# Exploring a nanobody interface with an antibiotic biosynthesis monooxygenase

The target, an antibiotic biosynthesis monooxygenase from Actinomycetes: MYEEVTMTGDAAAPGSAHALINRLTTKPGQRGRVVEILIESGRRFDDNPACLLYLVTEAADDPDVIWVTDLWTSRQEHQTALADPALRPYIEQAMPLLVGMPEQIPVRPVGGKTPLAGM

The starting binder, a nanobody: QVQLQESGGGLVQAGGSLRLSCAASGSISDSDIMGWYRQAPGKEREFVAAISSSGSTNYADSVKGRFTISRDNAKNTVYLQMNSLKPEDTAVYYCAVLRLETGPKGYWGQGTQVTVSS

The two are predicted to dock like this:
């Protein structure tokens, strides 16, 4: 098990910051298309101040794996954002290109050089 | 937590039908998407069908017109009616749920074997 360790950090607002690391595995040859869907759907968060980070990355050692790292001001704001019906068409486009459902690794942000500074 | 229990698999002759069921325990909100994937021996797992809580459906091309997905939100149960079965439909079928309430987190069932003989 790997934990992020911080030397120091500011306390979050009354709602604790909420972080997630999601692993998506695509059908061979489909990673690029799923990345496009994830980036386009993520534009829904561009004007949402509760979304502090939405980072889509491709695994360097596995051509079929995407890692998505999210950071939100609270669990509740994240839940509200995901309930937006505008996201459903993107989820429906992506599901056939995946070999399974996203695997989510719950993590607790503790600090570092991050958008969390001065939260 | 969400736990998934599949049933309805078995052995059937080509041209026959089977109905798979998957009951979900735990809390499933209206925003959850339920579906099925399958994996044949020596092949990658592949998408079969999905249904949103509002009833919007999506199917893999290989099953369109033969398979029908439906759900009973009151029972937290998804069904896959499989008609006109072919030997290439032979696979382990996995129930899947995407739970959006706690973030986009996926859950899998244990799988149920479907074998289609010629």
């Amino acid at each position: 098990m790997y934990e992020e360790v911080t030397m120091t950090g500011d306390a979050a607002a009354p709602g604790s910051a909420h972080a997630l690391i999601n692993r998506l595995t695509t059908k061979p040859g489909q990673r690029g298309r799923v990345v496009e869907i994830l980036i386009e759907s993520g534009r829904r968060f561009d004007d949402n101040p509760a979304c502090l980070l939405y980072l889509v990355t491709e695994a360097a050692d596995d051509p079929d794996v995407i890692w998505v790292t999210d950071l939100w001001t609270s669990r509740q704001e994240h839940q509200t954002a995901l309930a937006d019906p505008a996201l459903r068409p993107y989820i429906e486009q992506a599901m056939p290109l995946l070999v399974g459902m996203p695997e989510q690794i719950p993590v607790r942000p503790v600090g570092g050089k991050t958008p969390l500074a001065g939260m | 937590q969400v736990q998934l229990q599949e049933s309805g698999g078995g052995l059937v002759q080509a041209g026959g039908s089977l109905r798979l069921s998957c009951a979900a325990s735990g809390s499933i909100s209206d925003s959850d998407i339920m579906g099925w994937y399958r994996q044949a021996p020596g092949k990658e797992r592949e998408f079969v069908a999905a249904i949103s809580s509002s009833g919007s459906t999506n199917y893999a091309d290989s099953v369109k017109g033969r398979f029908t997905i439906s759900r009973d939100n009151a029972k937290n149960t998804v069904y896959l009616q499989m008609n006109s079965l072919k030997p290439e439909d032979t696979a382990v079928y996995y129930c899947a749920v995407l739970r959006l309430e706690t973030g986009p987190k996926g859950y899998w069932g244990q799988g149920t074997q479907v074998t289609v003989s010629s």

The site combines a helical surface, including target R75, Q79, L82, R88, I91, E92 and M95, with a loop through V99, G100 and M101 and a strand carrying Q104. The nanobody's framework residues Y37, F47 and W108 cover target M95 through M101, CDR2 lies near target E92, and CDR3 reaches from target M101 to Q79. Numbering is sequential along each chain, with no antibody scheme.

All structures and binding effects here are computed predictions, not measurements. Each mutant is built on the running best and compared with it.

## A96I

Problem: Binder A96, at the base of CDR3, rests against target M101. What does isoleucine do here?

Solution: A96I is predicted to stabilize the complex and becomes the running best. I96 keeps the M101 contact, although binder L98, K105 and G106 lose contacts with target P102 and Q104. The larger hydrophobic side chain probably fits the methionine more snugly.

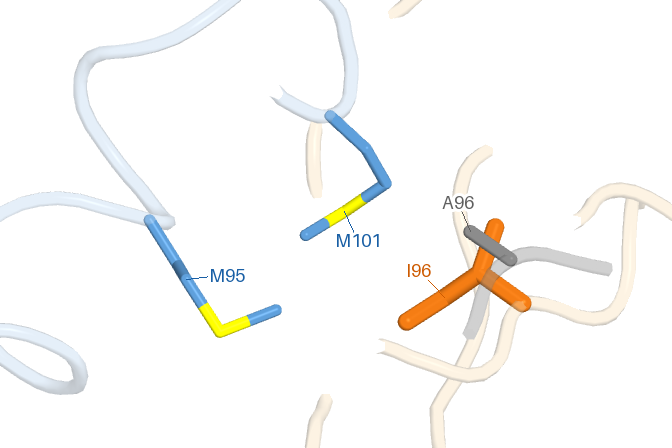
A96I beside target M95 and M101, with the old side chain gray, the new one orange and target residues blue. Only one of the repeated predictions is pictured each time, with dashes for its possible hydrogen bonds; a bond that most other predictions lack is treated as absent in the text.

## S52Y

Problem: Binder S52, in CDR2, only grazes target R88 and E92. How does tyrosine compare?

Solution: The mutant is computed to be about neutral and is set aside. Y52 lies against target E92, but binder I33 loses target I91, so gain and loss may cancel.

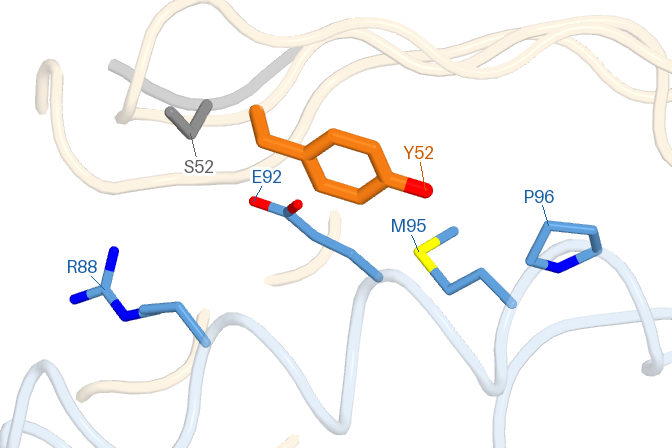
S52Y with target R88, E92, M95 and P96.

## G106F

Problem: Binder G106, in CDR3, has only slight contact with target M101 and P102. What happens with phenylalanine?

Solution: G106F underperforms badly in silico, and the binder cannot be placed reliably. The rigid ring may be hard to accommodate, but there are no dependable contacts to check.

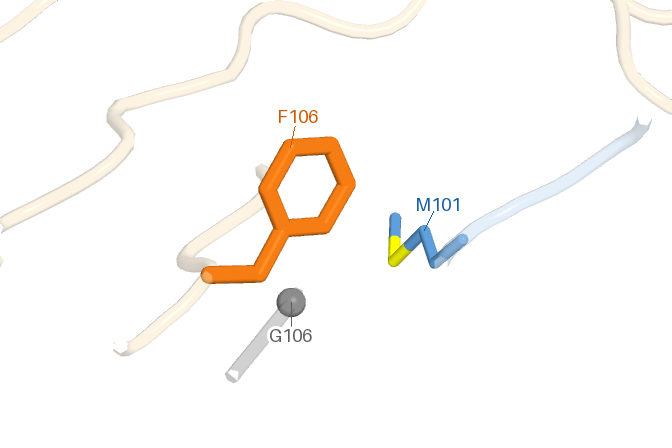
G106F with target M101.

## S56Y

Problem: Binder S56, in CDR2, sits at the fringe of target E92. What is the effect of tyrosine?

Solution: This substitution is computed to be strongly unfavorable, leaving no trustworthy binding pose. Crowding near E92 is one possible cause.

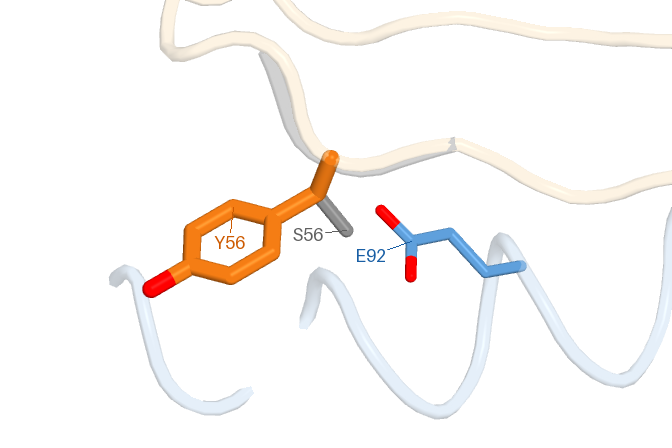
S56Y near target E92, with the mutant laid onto the earlier design's pose.

## L98I

Problem: Binder L98, in CDR3, leans on target M101. Does changing to its isomer, isoleucine, matter?

Solution: Predicted stability hardly changes, and L98 stays. I98 touches target M95 as well as M101. Elsewhere, binder D32 forms a salt bridge with target R88, and binder T102 and K105 engage target Q104. These extra contacts bring no clear benefit.

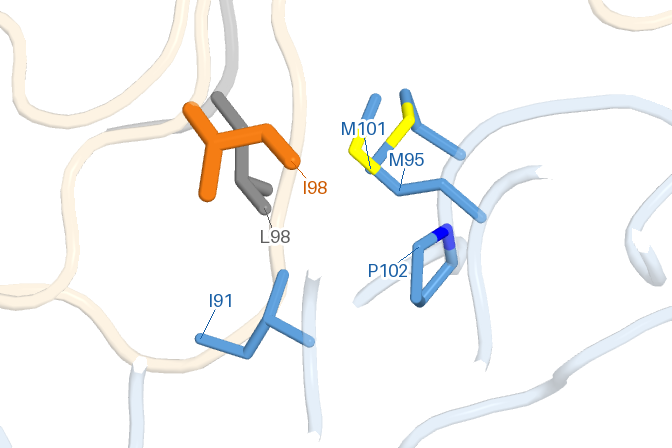
L98I with target I91, M95, M101 and P102.

## G106L

Problem: Binder G106 skims target M101 and P102. How does leucine fare in its place?

Solution: G106L roughly ties the running best in silico and is not kept. L106 meets target M101 and the pose shifts, with binder Y37 moving its hydrogen bond from the backbone of target M95 to that of M101. Flexible leucine may allow a rearrangement that phenylalanine does not.

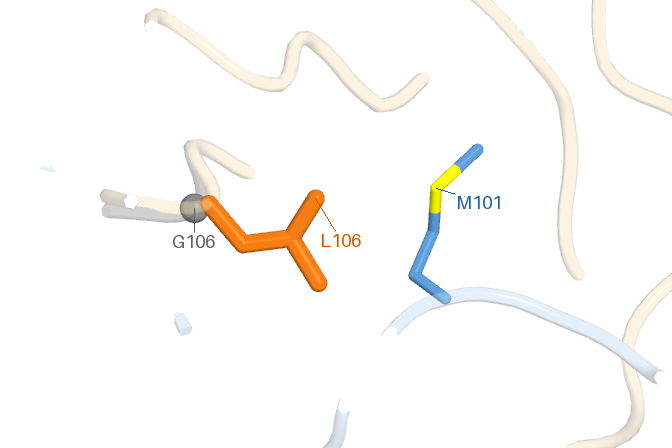
G106L near target M101, with the old binder laid onto the new pose.

## S52Y and P104L

Problem: Binder S52 is marginally close to target R88 and E92, while binder P104, in CDR3, brushes target N22, L82, P102 and Q104. What do tyrosine and leucine do together?

Solution: The pair outperforms the running best in silico, and both substitutions carry forward. Y52 contacts target E92 and M95, and L104 settles against target L82. Binder L100 moves from target I91 to L82 and A83, suggesting a better hydrophobic fit on that helix. S52Y alone is neutral, so P104L probably matters, either by itself or in partnership with the tyrosine.

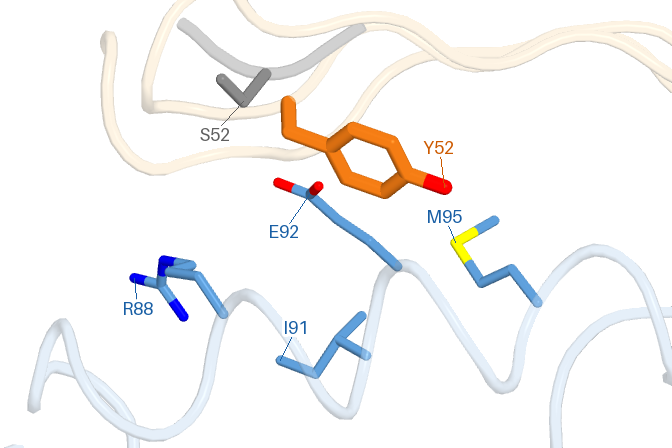
S52Y in the double mutant, with target R88, I91, E92 and M95.

## A50I

Problem: Binder A50, in CDR2, now makes only light contact with target M95. What follows from isoleucine?

Solution: The prediction is a less stable complex, so A50 remains. I50 reaches target M95, but binder I33 and Y52 lose it, and binder S56 loses its hydrogen bond to target E92. The added bulk seems to displace useful neighbors.

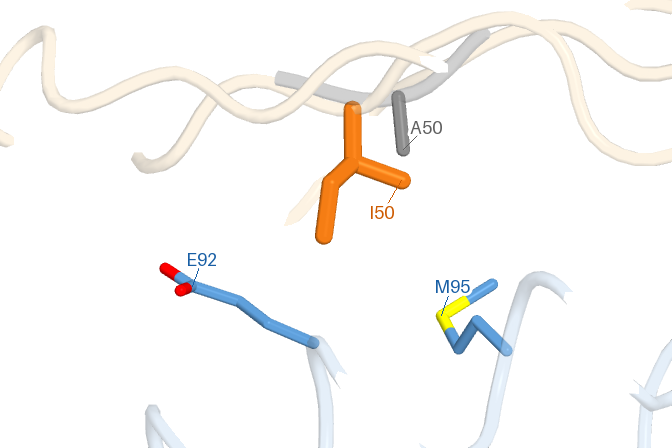
A50I with target E92 and M95.

## G103N

Problem: Binder G103, in CDR3, hydrogen-bonds to target Q104 through its backbone. What does an asparagine side chain change?

Solution: G103N is computed to be favorable and joins the running best. N103 keeps the backbone bond, adds hydrogen bonds to target R75, H78 and Q79, and nestles against Q79 and L82. An amide both donates and accepts hydrogen bonds, which likely suits this polar patch.

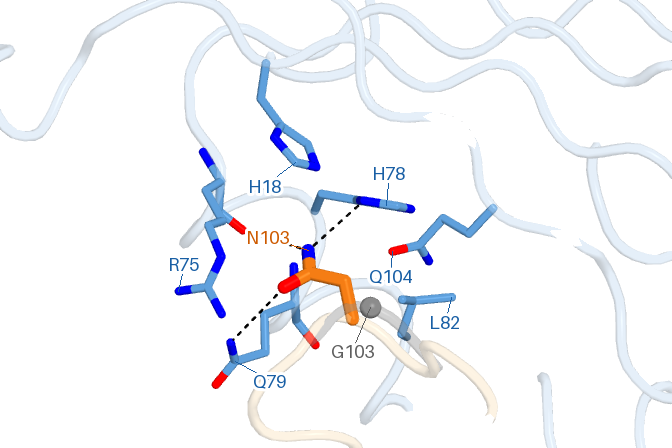
G103N with target H18, R75, H78, Q79, L82 and Q104.

## T102L and Y107F

Problem: In CDR3, binder T102 grazes target R75 and Q104, and binder Y107 grazes target M101. How do leucine and phenylalanine, respectively, perform?

Solution: Together they are predicted to destabilize the complex, and both are dropped. Neither new residue makes firmer contact, and binder L100 loses target Q79. Each substitution removes a hydroxyl without adding packing, but their effects cannot be separated.

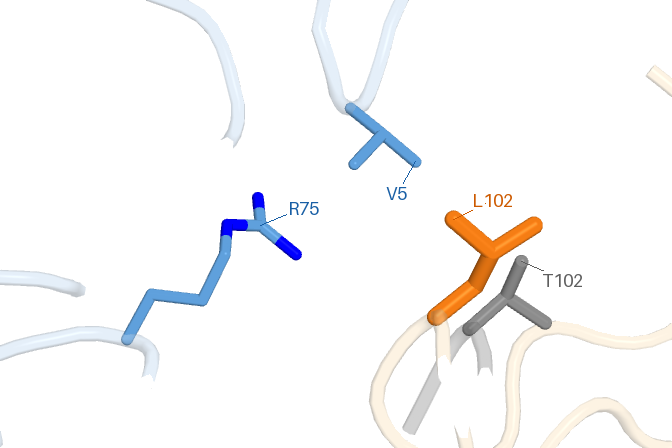
T102L in the double mutant, with target V5 and R75.

## T102P

Problem: Binder T102 lies at the edge of target R75 and Q104. What does proline do to this part of CDR3?

Solution: In silico, T102P underperforms by a wide margin. The proline touches target Q79 and binder L100 regains target I91, while binder E44, Y52 and S54 lose target P28, M95 and R88, respectively. Proline's constrained backbone may reshape the loop and disturb distant contacts.

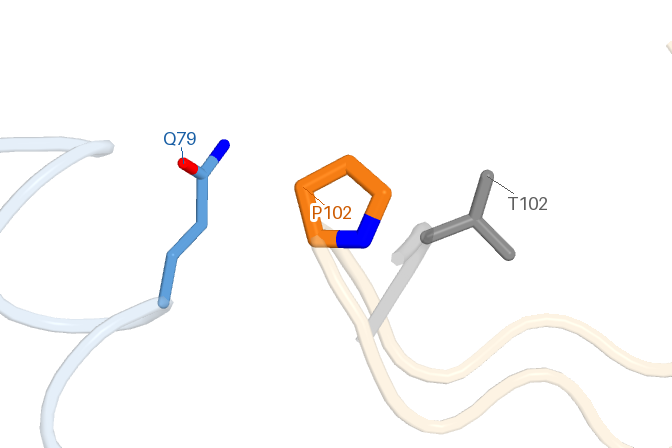
T102P near target Q79, with the old binder laid onto the new pose.

## T102K

Problem: Binder T102 is uncharged and loosely adjoins target R75 and Q104. What about lysine?

Solution: T102K is predicted to destabilize the complex severely. K102 puts a positive charge close to target R75, so repulsion is a likely cause. Binder N103 and L104 pick up contacts, but binder L100 loses target Q79 and L82.

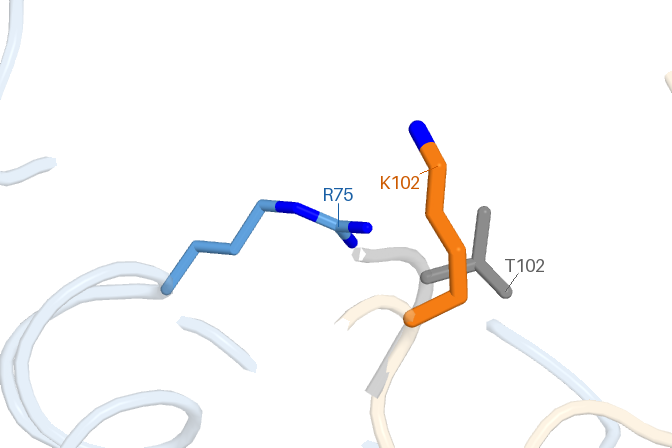
T102K with target R75.

## S53T

Problem: Binder S53, in CDR2, is just within reach of target R88. Does threonine make a difference?

Solution: The computed effect is close to nil, and S53 is retained. T53 hydrogen-bonds to R88 and rests against it. That bond may do little more than replace one with water.

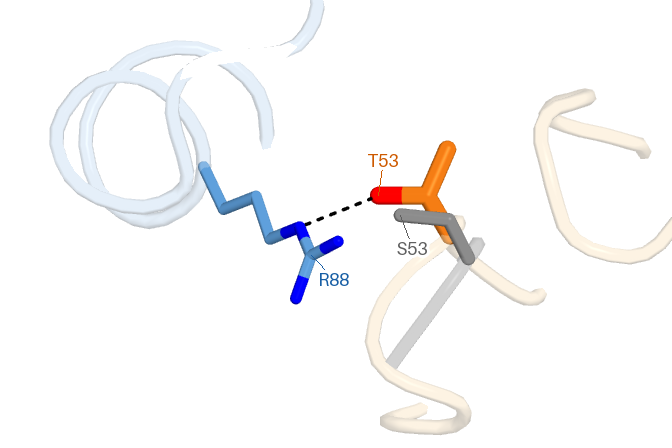
S53T with target R88.

## L98I with Y52, N103 and L104 in place

Problem: Binder L98 still contacts target M101, but the running best has changed. How does isoleucine behave now?

Solution: Here L98I is computed to be highly unfavorable. I98 again touches target M95 and M101, while binder E44, S54 and L100 lose target P28, R88 and Q79, respectively. The local contacts do not explain the drop, though the altered CDR3 may tolerate branching near the backbone less well. A neutral result need not transfer between backgrounds.

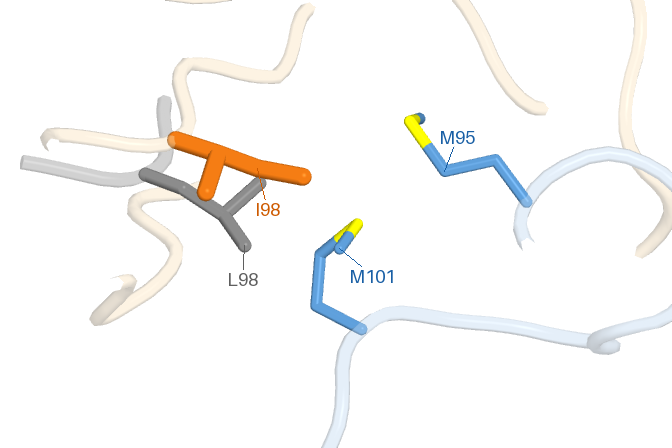
L98I with target M95 and M101.

## T102E

Problem: Binder T102 remains in faint contact with target R75 and Q104. What does glutamate do?

Solution: T102E outperforms in silico and becomes the running best. E102 merely brushes target Q104, while binder I33 loses target M95 and binder L100 loses target Q79, so direct contacts do not explain the gain. No salt bridge appears, but longer-range attraction to target R75 would fit the opposite result with lysine.

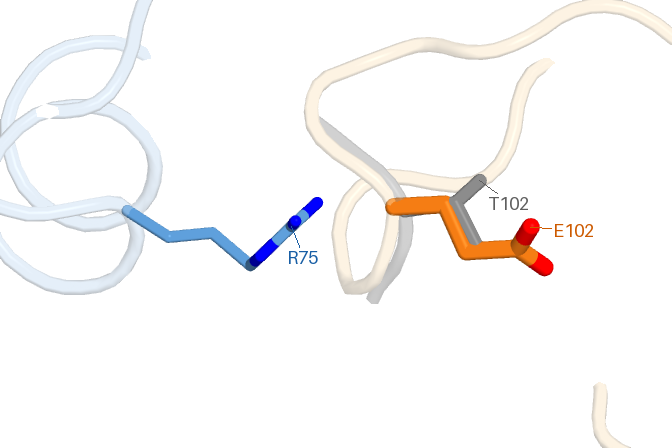
T102E with target R75.

## Y52T

Problem: Binder Y52 lies against target E92. How does the smaller threonine compare?

Solution: A large destabilization is predicted, and Y52 stays. T52 hydrogen-bonds to target E92 and touches M95, but binder E44, L98 and N103 lose contacts with target V99, M95 and Q79, respectively. Serine matches tyrosine in the earlier background, so size alone is an unlikely explanation. The reworked interface may have come to rely on the ring.

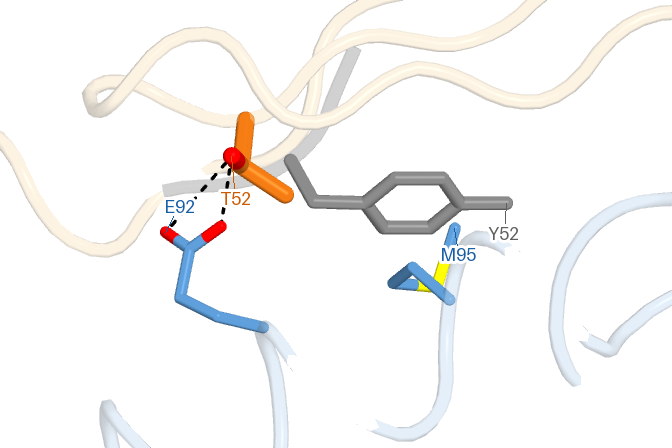
Y52T near target E92 and M95, with the old binder laid onto the new pose.

## Y52H and L104V

Problem: Binder Y52 contacts target E92, and binder L104 contacts target L82. What happens with histidine and valine, respectively?

Solution: The double mutant is computed to be very unfavorable and is discarded. The pose shifts, H52 finds no stable partner, and V104 only grazes target Q104. Binder S56 also loses its hydrogen bond to target E92. Both shorter side chains may fall short of their partners, but neither can be blamed individually.

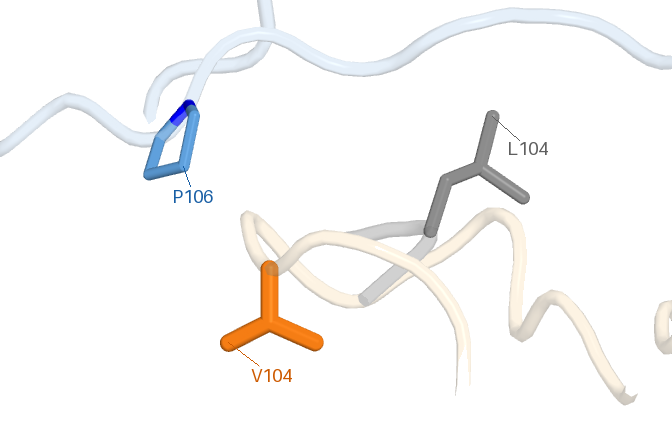
L104V in the double mutant near target P106, with the old binder laid onto the new pose.

## The resulting design

The overall best carries S52Y, A96I, T102E, G103N and P104L. It far outperforms the starting nanobody in silico, and its interface is predicted with confidence.

Its sequence: QVQLQESGGGLVQAGGSLRLSCAASGSISDSDIMGWYRQAPGKEREFVAAIYSSGSTNYADSVKGRFTISRDNAKNTVYLQMNSLKPEDTAVYYCIVLRLEENLKGYWGQGTQVTVSS

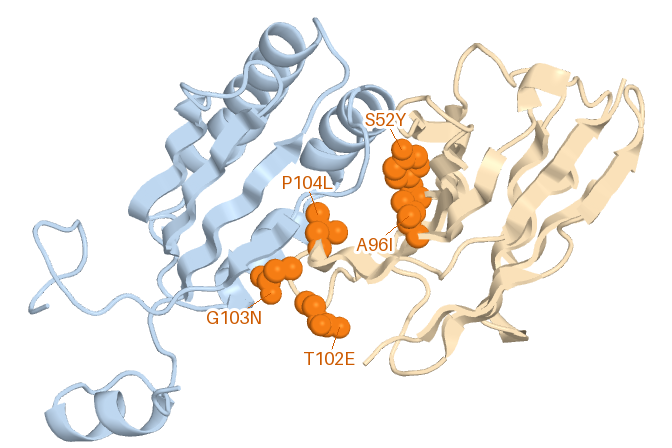
The final complex, with the target pale blue, the binder pale orange and side chains that differ from the start as orange spheres.

## What this target wants from a binder

The predictions favor hydrophobic cover from target M95 to M101, supplied by binder Y37, F47, I96, L98 and W108. Binder Y37 and R45 add hydrogen bonds to the backbone of target M95 and V99. A second hydrophobic patch, target L82 and A83, suits the leucines at binder positions 100 and 104.

Beside that patch, the models favor an amide at binder position 103 for target R75, H78 and Q79, and a negative charge at binder position 102. In CDR2, they favor keeping Y52 against target E92, with small polar side chains around it: binder S53 bonds to target R88, and S56 and N58 to target E92.

The predictions argue against extra bulk at binder position 50, tyrosine at 56, phenylalanine at 106, and lysine or proline at 102. With the other substitutions in place, they also disfavor isoleucine at 98 and threonine at 52. A new contact alone is a poor guide to predicted binding, since it often comes at the expense of contacts elsewhere.